The target was a LamG domain-containing protein.

Target sequence: MEFWVKKDKIQWNDGLIEVLVNLTSKNKNGSIFIVKDSDNKLKFFHVLLGKGRTNVELDVSDLSSSETHHIAATWSVSKKETALYIDGGKKIAKSKIKY

Starting antibody Fv, with VH and VL each numbered sequentially: VH: QVQLVQSGAEVKKPGASVKVSCKASGYNFTKADVSWVRQAPGQGLEWMGVIYTDGSTDYAQKLQGRVTMTTDTSTSTAYMELRSLRSDDTAVYYCARDHRVAMDVWGQGTTVTVSS VL: DIQMTQSPSSLSASVGDRVTITCRASEDIRNKLSWYQQKPGKAPKLLIYAAAPSHTGVPSRFSGSGSGTDFTLTISSLQPEDFATYYCQQYYSKITFGQGTKLEIK

The two are predicted to dock like this:
């Protein structure tokens, strides 16, 4: 999935929680979250009900709030990988799926 | 460093009022709500209400009419006033920073004792 | 008002055990649920919000799951510092807390 955060929409370094994405599957077995947490990290949580969760995170405290930023998050159960990308890969984090 | 620092312990008689202060530091006070939660001795947590960033409030039904929550943005301070105190209002009163998804930072608590 | 019922009311377990605490809502609250830890004489500490995401600094042994009316908090390997009371909280309609679960370590 991918989306843009428009300039002046969010303060990336303010120590506040902002939920950017909160989606639950139709059968309620899986959820995804993208959150700017109070530690000023952007976090992608992929959750499978009854199995566990996987998360990746990037420090975003240095992102300019006066600029528009592109966020992409990917997950592949077959490759057992989750990833988070900012601005076409200027910042990247990857993690193994643990379930 | 994000902190909420509350005013000190209070001892009150039945029928009196109490006003607890909660001073915020380390974040933009105008960007997060403040919730108030109390805990009677040996009991669980009880939500009292929230004051939103626009100054509007939402109170727990059982406290409606006895509680007033306000803020002073110039001092980054939230206030909770509880009137017509009864002995069962004896509790520790907490303020908490509320993101409408969670209360992530809590004050140290203010003990209010109501005794005749 | 939405009632939140926790089970069990109290629980004893050994270090290293897997512990599960449940919380049931009286109506569908989607994923609008948080978990808190409270140690004696201390303010509550946020563990989990939106049913599953963990708050910063929370050890990975804490995990949350559920949606709708049934929710769980799991501690995968209990540590001595996990002795506390645990509360669920809904934020779908106003705010209500569960009655708490006291976790004692054998």
């Amino acid at each position: 999935m991918e989306f843009w955060v428009k300039k002046d929409k969010i303060q990336w370094n303010d120590g506040l929680i902002e939920v950017l994405v909160n989606l639950t599957s139709k059968n309620k077995n899986g959820s995804i979250f993208i959150v700017k947490d109070s530690d000023n990290k952007l976090k992608f949580f992929h959750v499978l009900l009854g199995k566990g969760r996987t998360n990746v995170e990037l420090d975003v405290s240095d992102l300019s709030s006066s600029e528009t930023h592109h966020i992409a998050a990917t997950w592949s159960v077959s490759k057992k990988e989750t990833a988070l990308y900012i601005d076409g890969g200027k910042k990247i984090a990857k993690s193994k799926i643990k379930y | 460093q994000v902190q909420l620092v509350q005013s000190g312990a209070e001892v009150k008689k039945p029928g009196a009022s109490v006003k607890v202060s909660c001073k915020a530091s380390g974040y933009n006070f105008t960007k997060a709500d403040v919730s108030w939660v109390r805990q009677a001795p040996g009991q669980g947590l009880e939500w009292m209400g929230v004051i939103y960033t626009d100054g509007s409030t939402d109170y727990a039904q059982k406290l409606q009419g006895r509680v007033t929550m306000t803020t002073d943005t110039s001092t980054s301070t939230a206030y909770m006033e509880l009137r017509s105190l009864r002995s069962d209002d004896t509790a520790v009163y907490y303020c908490a920073r509320d993101h409408r998804v969670a209360m992530d930072v809590w004050g140290q608590g203010t003990t209010v004792t109501v005794s005749s | 008002d939405i009632q939140m019922t926790q089970s069990p009311s109290s629980l004893s377990a050994s270090v290293g055990d897997r512990v599960t605490i449940t919380c049931r809502a009286s109506e569908d609250i989607r994923n609008k649920l948080s978990w808190y830890q409270q140690k004696p004489g201390k303010a509550p500490k946020l563990l989990i919000y939106a049913a599953a995401p963990s708050h910063t600094g929370v050890p990975s042994r804490f995990s949350g799951s559920g949606s709708g009316t049934d929710f769980t908090l799991t501690i995968s390997s209990l540590q001595p510092e996990d002795f506390a009371t645990y509360y669920c909280q809904q934020y779908y309609s106003k705010i209500t807390f569960g009655q708490g679960t006291k976790l004692e370590i054998k």

Every structure and binding effect described here was computed, not measured.

Per the model, the first substitution, VL A52->P in CDR-L2, probably left recognition of the target about the same. Neither the starting antibody nor this variant could be placed reliably on the target, so there were no contacts to compare. The starting design remained the parent sequence.

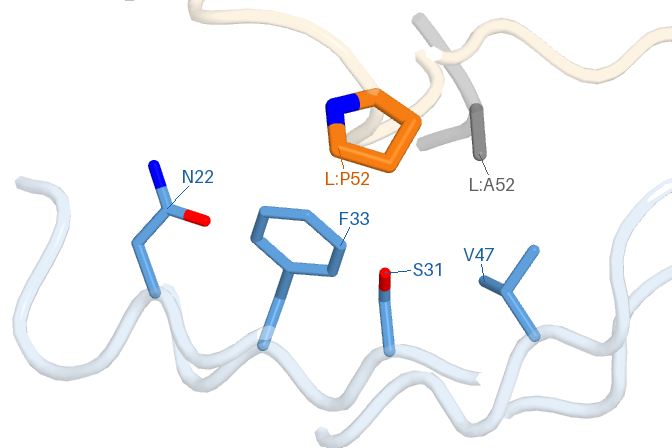
VL A52->P is shown with target N22, S31, F33 and V47, the old side chain in gray, the new one in orange and the target residues in blue. Dashes in these pictures mark polar contacts in a single prediction; the text counts only contacts that most of the models share.

So here's the deal with VL N31->I in CDR-L1: predicted binding hardly moved. The isoleucine rested against target F33, whereas the parent sequence had no dependable placement. That contact brought no clear advantage, and the substitution was dropped.

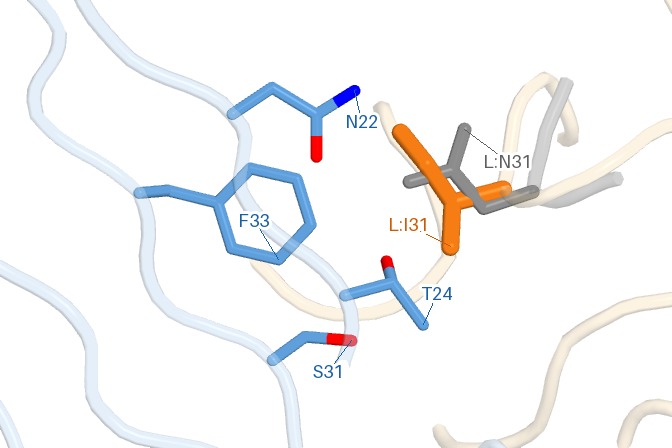
VL N31->I is shown with target N22, T24, S31 and F33.

VL Y49->L, in the framework, left modelled binding essentially unchanged. Leucine removed an aromatic ring and a hydroxyl, but with the docking uncertain before and after, contacts could not say what either residue contributed. Tyrosine stayed.

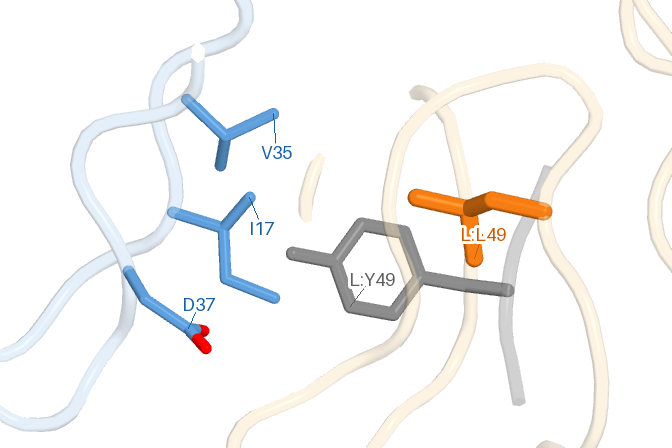
VL Y49->L appears with target I17, V35 and D37.

The model suggested that VL P53->E in CDR-L2 probably impaired recognition. Trading a rigid, nonpolar ring for a flexible, charged side chain may have unsettled the loop, though neither structure was reliable enough to show it. The proline was kept.

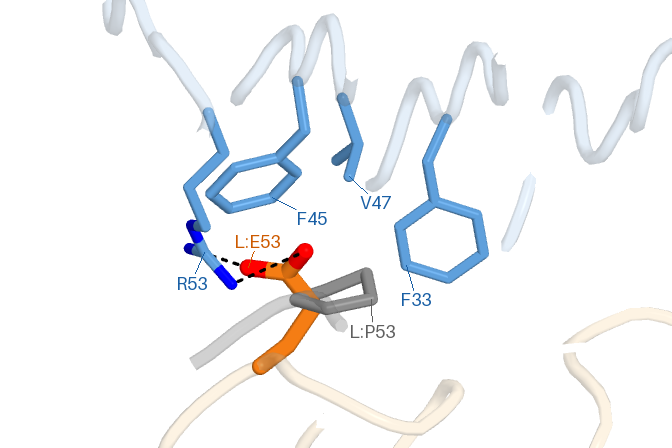
VL P53->E is drawn with target F33, F45, V47 and R53.

Next door, the VL S54->D variant was predicted to bind about as well as the parent sequence. It added a negative charge to CDR-L2, left the binding geometry unresolved and was set aside.

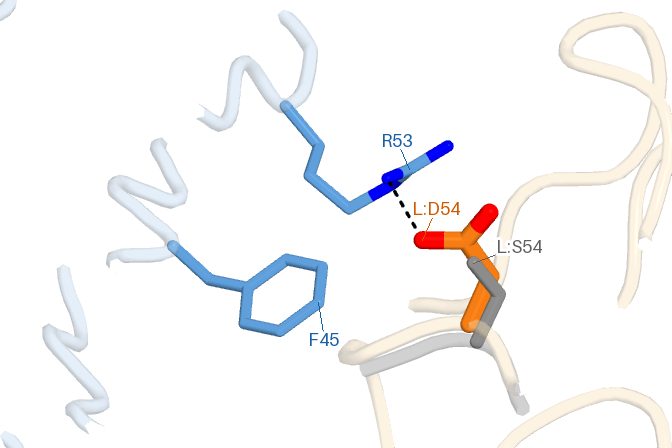
VL S54->D is shown with target F45 and R53.

VH H99->Q in CDR-H3 strengthened predicted binding. Where the histidine version had no settled position, the glutamine lay against target L16 and I17 and hydrogen-bonded to the I17 backbone. Glutamine plausibly suited this target loop because its methylene groups can meet nonpolar side chains while its amide reaches the main chain. This variant became the parent sequence.

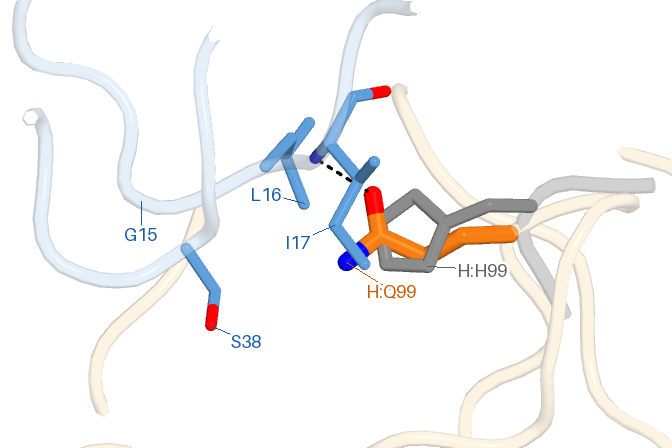
VH H99->Q appears with target G15, L16, I17 and S38.

According to the model, VL P53->T probably hurt recognition. In the new parent sequence, the proline sat against target F33 and F45, two aromatic residues on strands. With threonine, the antibody could no longer be docked with confidence. Proline's ring often fits well against aromatic faces, and a more polar residue may have been a poor substitute. Proline stayed.

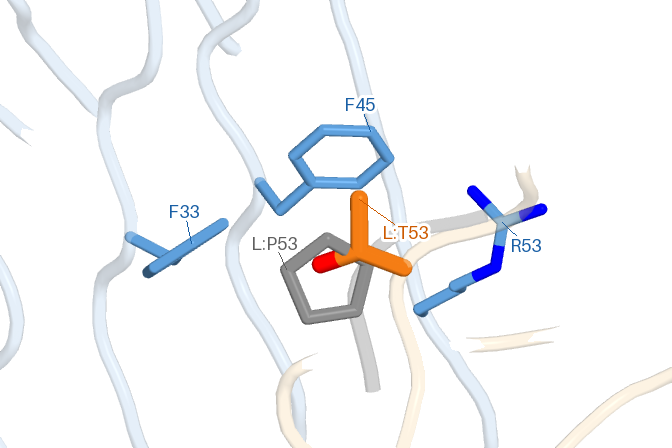
VL P53->T is drawn with target F33, F45 and R53.

Here's how VL N31->T turned out: it was predicted to bind better. Both asparagine and threonine hydrogen-bonded to target N22, so that bond alone did not explain the gain. Elsewhere, VL P53 picked up target V35, while VL A52 lost touch with target V47. Perhaps the shorter side chain kept the polar link while letting CDR-L2 settle differently. The substitution was carried forward.

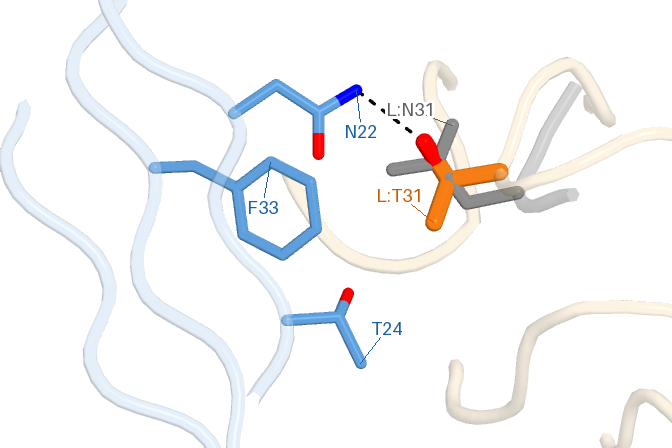
VL N31->T is shown with target N22, T24 and F33.

VL S54->D, tried again on this parent sequence, weakened computed binding. Serine had leaned on target F45 and hydrogen-bonded to target R53. Aspartate lay against R53 and formed a salt bridge with it, but gave up F45. Three neighboring contacts went too: VL P53 against target V35, the hydrogen bond from VL H55 to target S38, and the one from the VL T56 backbone to target D37.

The salt bridge apparently could not pay for disturbing the loop, a cost that may have been hidden earlier, when there was no well-defined fit to disturb. Serine was retained.

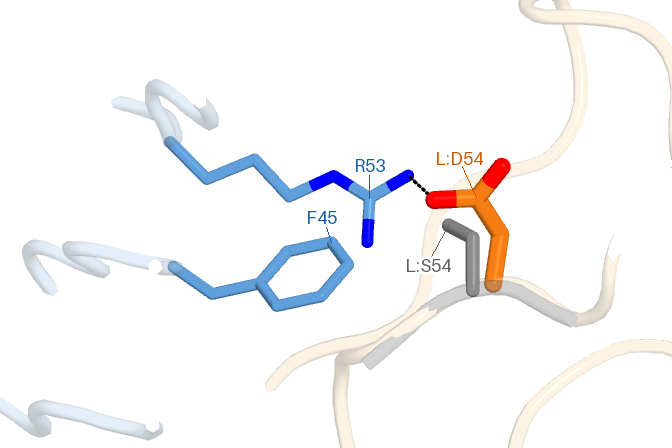
VL S54->D appears with target F45 and R53.

Per the model, revisiting VL P53->E probably impaired recognition severely. Proline now nestled against target F33, V35 and F45, and the glutamate variant had no trustworthy docking. Placing a carboxylate on such a greasy patch is likely to be costly, consistent with the losses from both earlier polar replacements here. The variant was discarded.

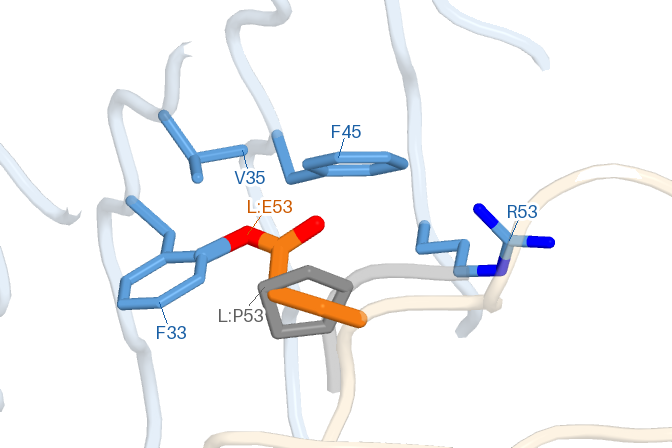
VL P53->E is drawn with target F33, V35, F45 and R53.

As for the VL A52->V variant, it was expected to bind the target better. Like alanine, valine touched target F33 and used its backbone to hydrogen-bond to target R53. With the partners unchanged, the reason can only be inferred: two extra methyl groups may have filled the space beside the aromatic ring more snugly. Valine joined the parent sequence.

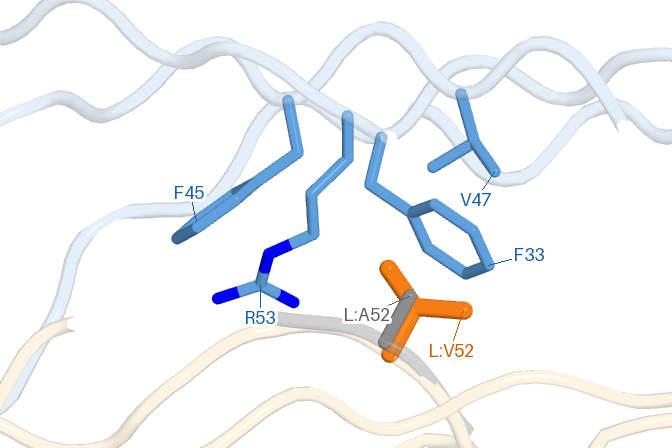
VL A52->V is shown with target F33, F45, V47 and R53.

VL H55->I in CDR-L2 sharply weakened predicted binding. Histidine had hydrogen-bonded to target S38, whereas isoleucine only grazed target I17, D37 and S38. VL Y49 also stopped resting on target D37, VL P53 came away from target V35, and the VL V52 backbone lost its bond to target R53.

New hydrogen bonds, from VL R18 to the target G50 backbone and from VL T56 to target K43, did not compensate. Such scattered changes suggested that removing one polar anchor had shifted the whole light chain. Histidine was kept.

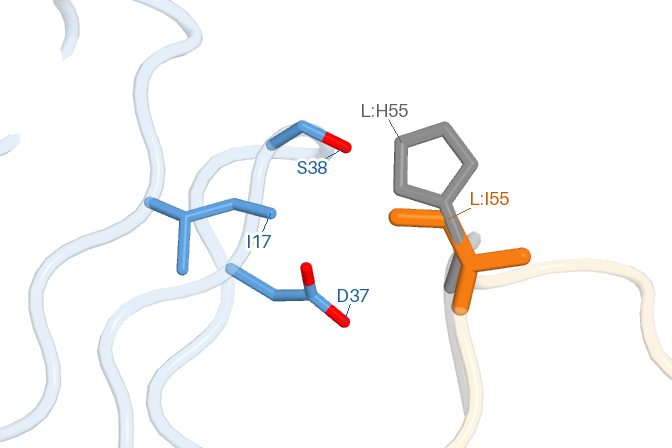
VL H55->I appears with target I17, D37 and S38.

By the model's estimate, VL A50->E in CDR-L2 probably enhanced recognition. Alanine had simply touched target F33. Glutamate preserved that contact and added a hydrogen bond to target N22. It likely suited this spot because its carbon stem could lie along the ring while its charged tip found a polar partner. This variant became the parent sequence.

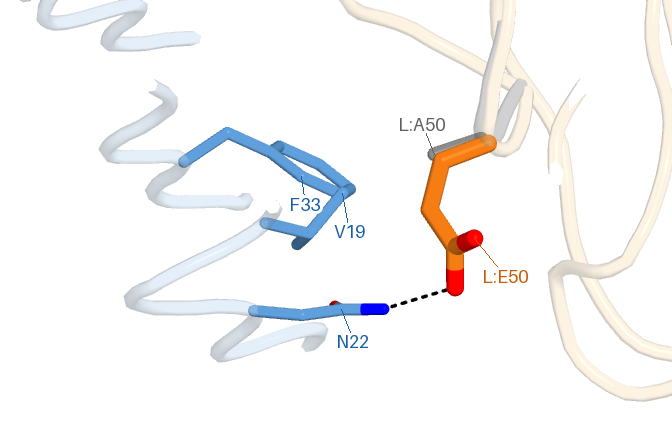
VL A50->E is drawn with target V19, N22 and F33.

Here's the story with VH K31->R in CDR-H1: modelled binding stayed about the same. Lysine had only brushed target L16, while arginine formed a salt bridge with target D14. Charge pairs at the edge of an interface often gain little because water competes for both partners, which may have applied here. Lysine stayed.

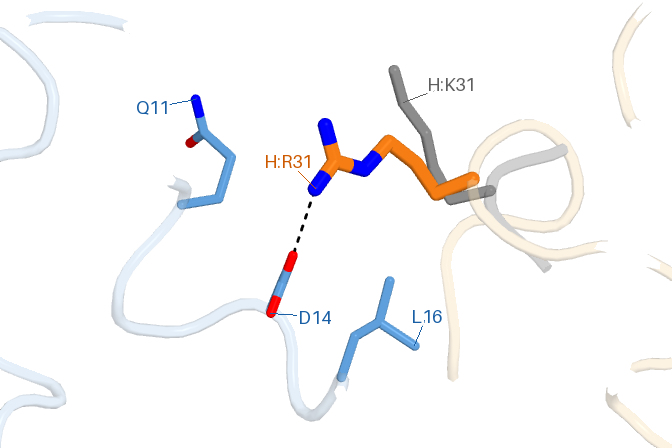
VH K31->R is shown with target Q11, D14 and L16.

VH Q99->N left predicted binding roughly unchanged. One methylene shorter, asparagine lost target L16 but still met target I17 and hydrogen-bonded to its backbone. That suggested the I17 interactions mattered more at this position than the reach to L16. Glutamine was retained.

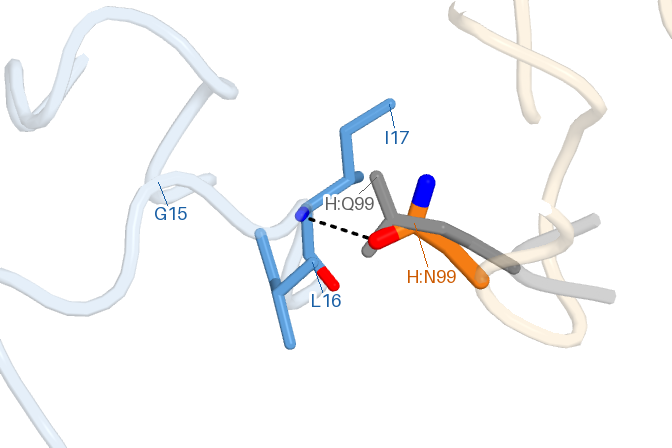
VH Q99->N appears with target G15, L16 and I17.

The best design combined VH H99->Q with VL N31->T, A52->V and A50->E. It was predicted to bind far better than the starting antibody, although confidence in its modelled interface was only moderate.

Final sequence: VH: QVQLVQSGAEVKKPGASVKVSCKASGYNFTKADVSWVRQAPGQGLEWMGVIYTDGSTDYAQKLQGRVTMTTDTSTSTAYMELRSLRSDDTAVYYCARDQRVAMDVWGQGTTVTVSS VL: DIQMTQSPSSLSASVGDRVTITCRASEDIRTKLSWYQQKPGKAPKLLIYEAVPSHTGVPSRFSGSGSGTDFTLTISSLQPEDFATYYCQQYYSKITFGQGTKLEIK

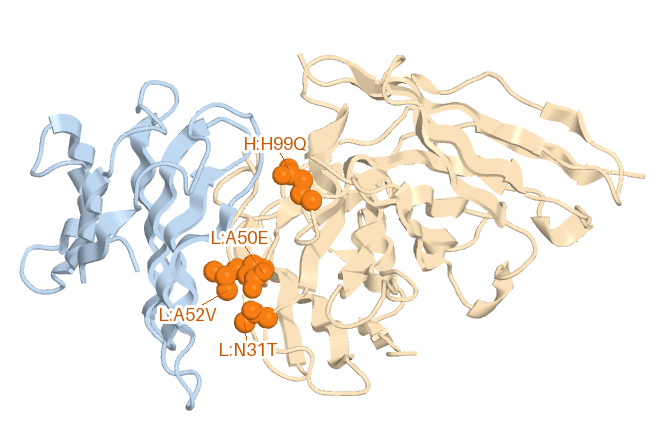
The whole final complex is shown with the target in pale blue, the binder in pale orange and the side chains that differ from the start as orange spheres.

So what did this target want from a binder? The predictions favored CDR-L2 lying across the nonpolar strand residues F33, V35 and F45 of the target, with valine at VL 52, proline at VL 53 and serine at VL 54. Around that patch they favored hydrogen-bonding side chains: VL T31 and E50 for target N22, and VL H55 for target S38. VL Y49 and T56 added bonds to target D37 and D39. On the target's G15 to I17 loop, they favored an amide at VH 99, either glutamine or asparagine, that could reach the I17 backbone, with VH R97 and V101 making contacts alongside.

The changes to avoid, by the same predictions, were threonine or glutamate in place of VL P53, a nonpolar isoleucine at VL 55, and aspartate at VL 54. Neither new salt bridge improved computed binding. Once the antibody had a defined fit, the model preferred substitutions that kept a residue's existing contacts and refined them.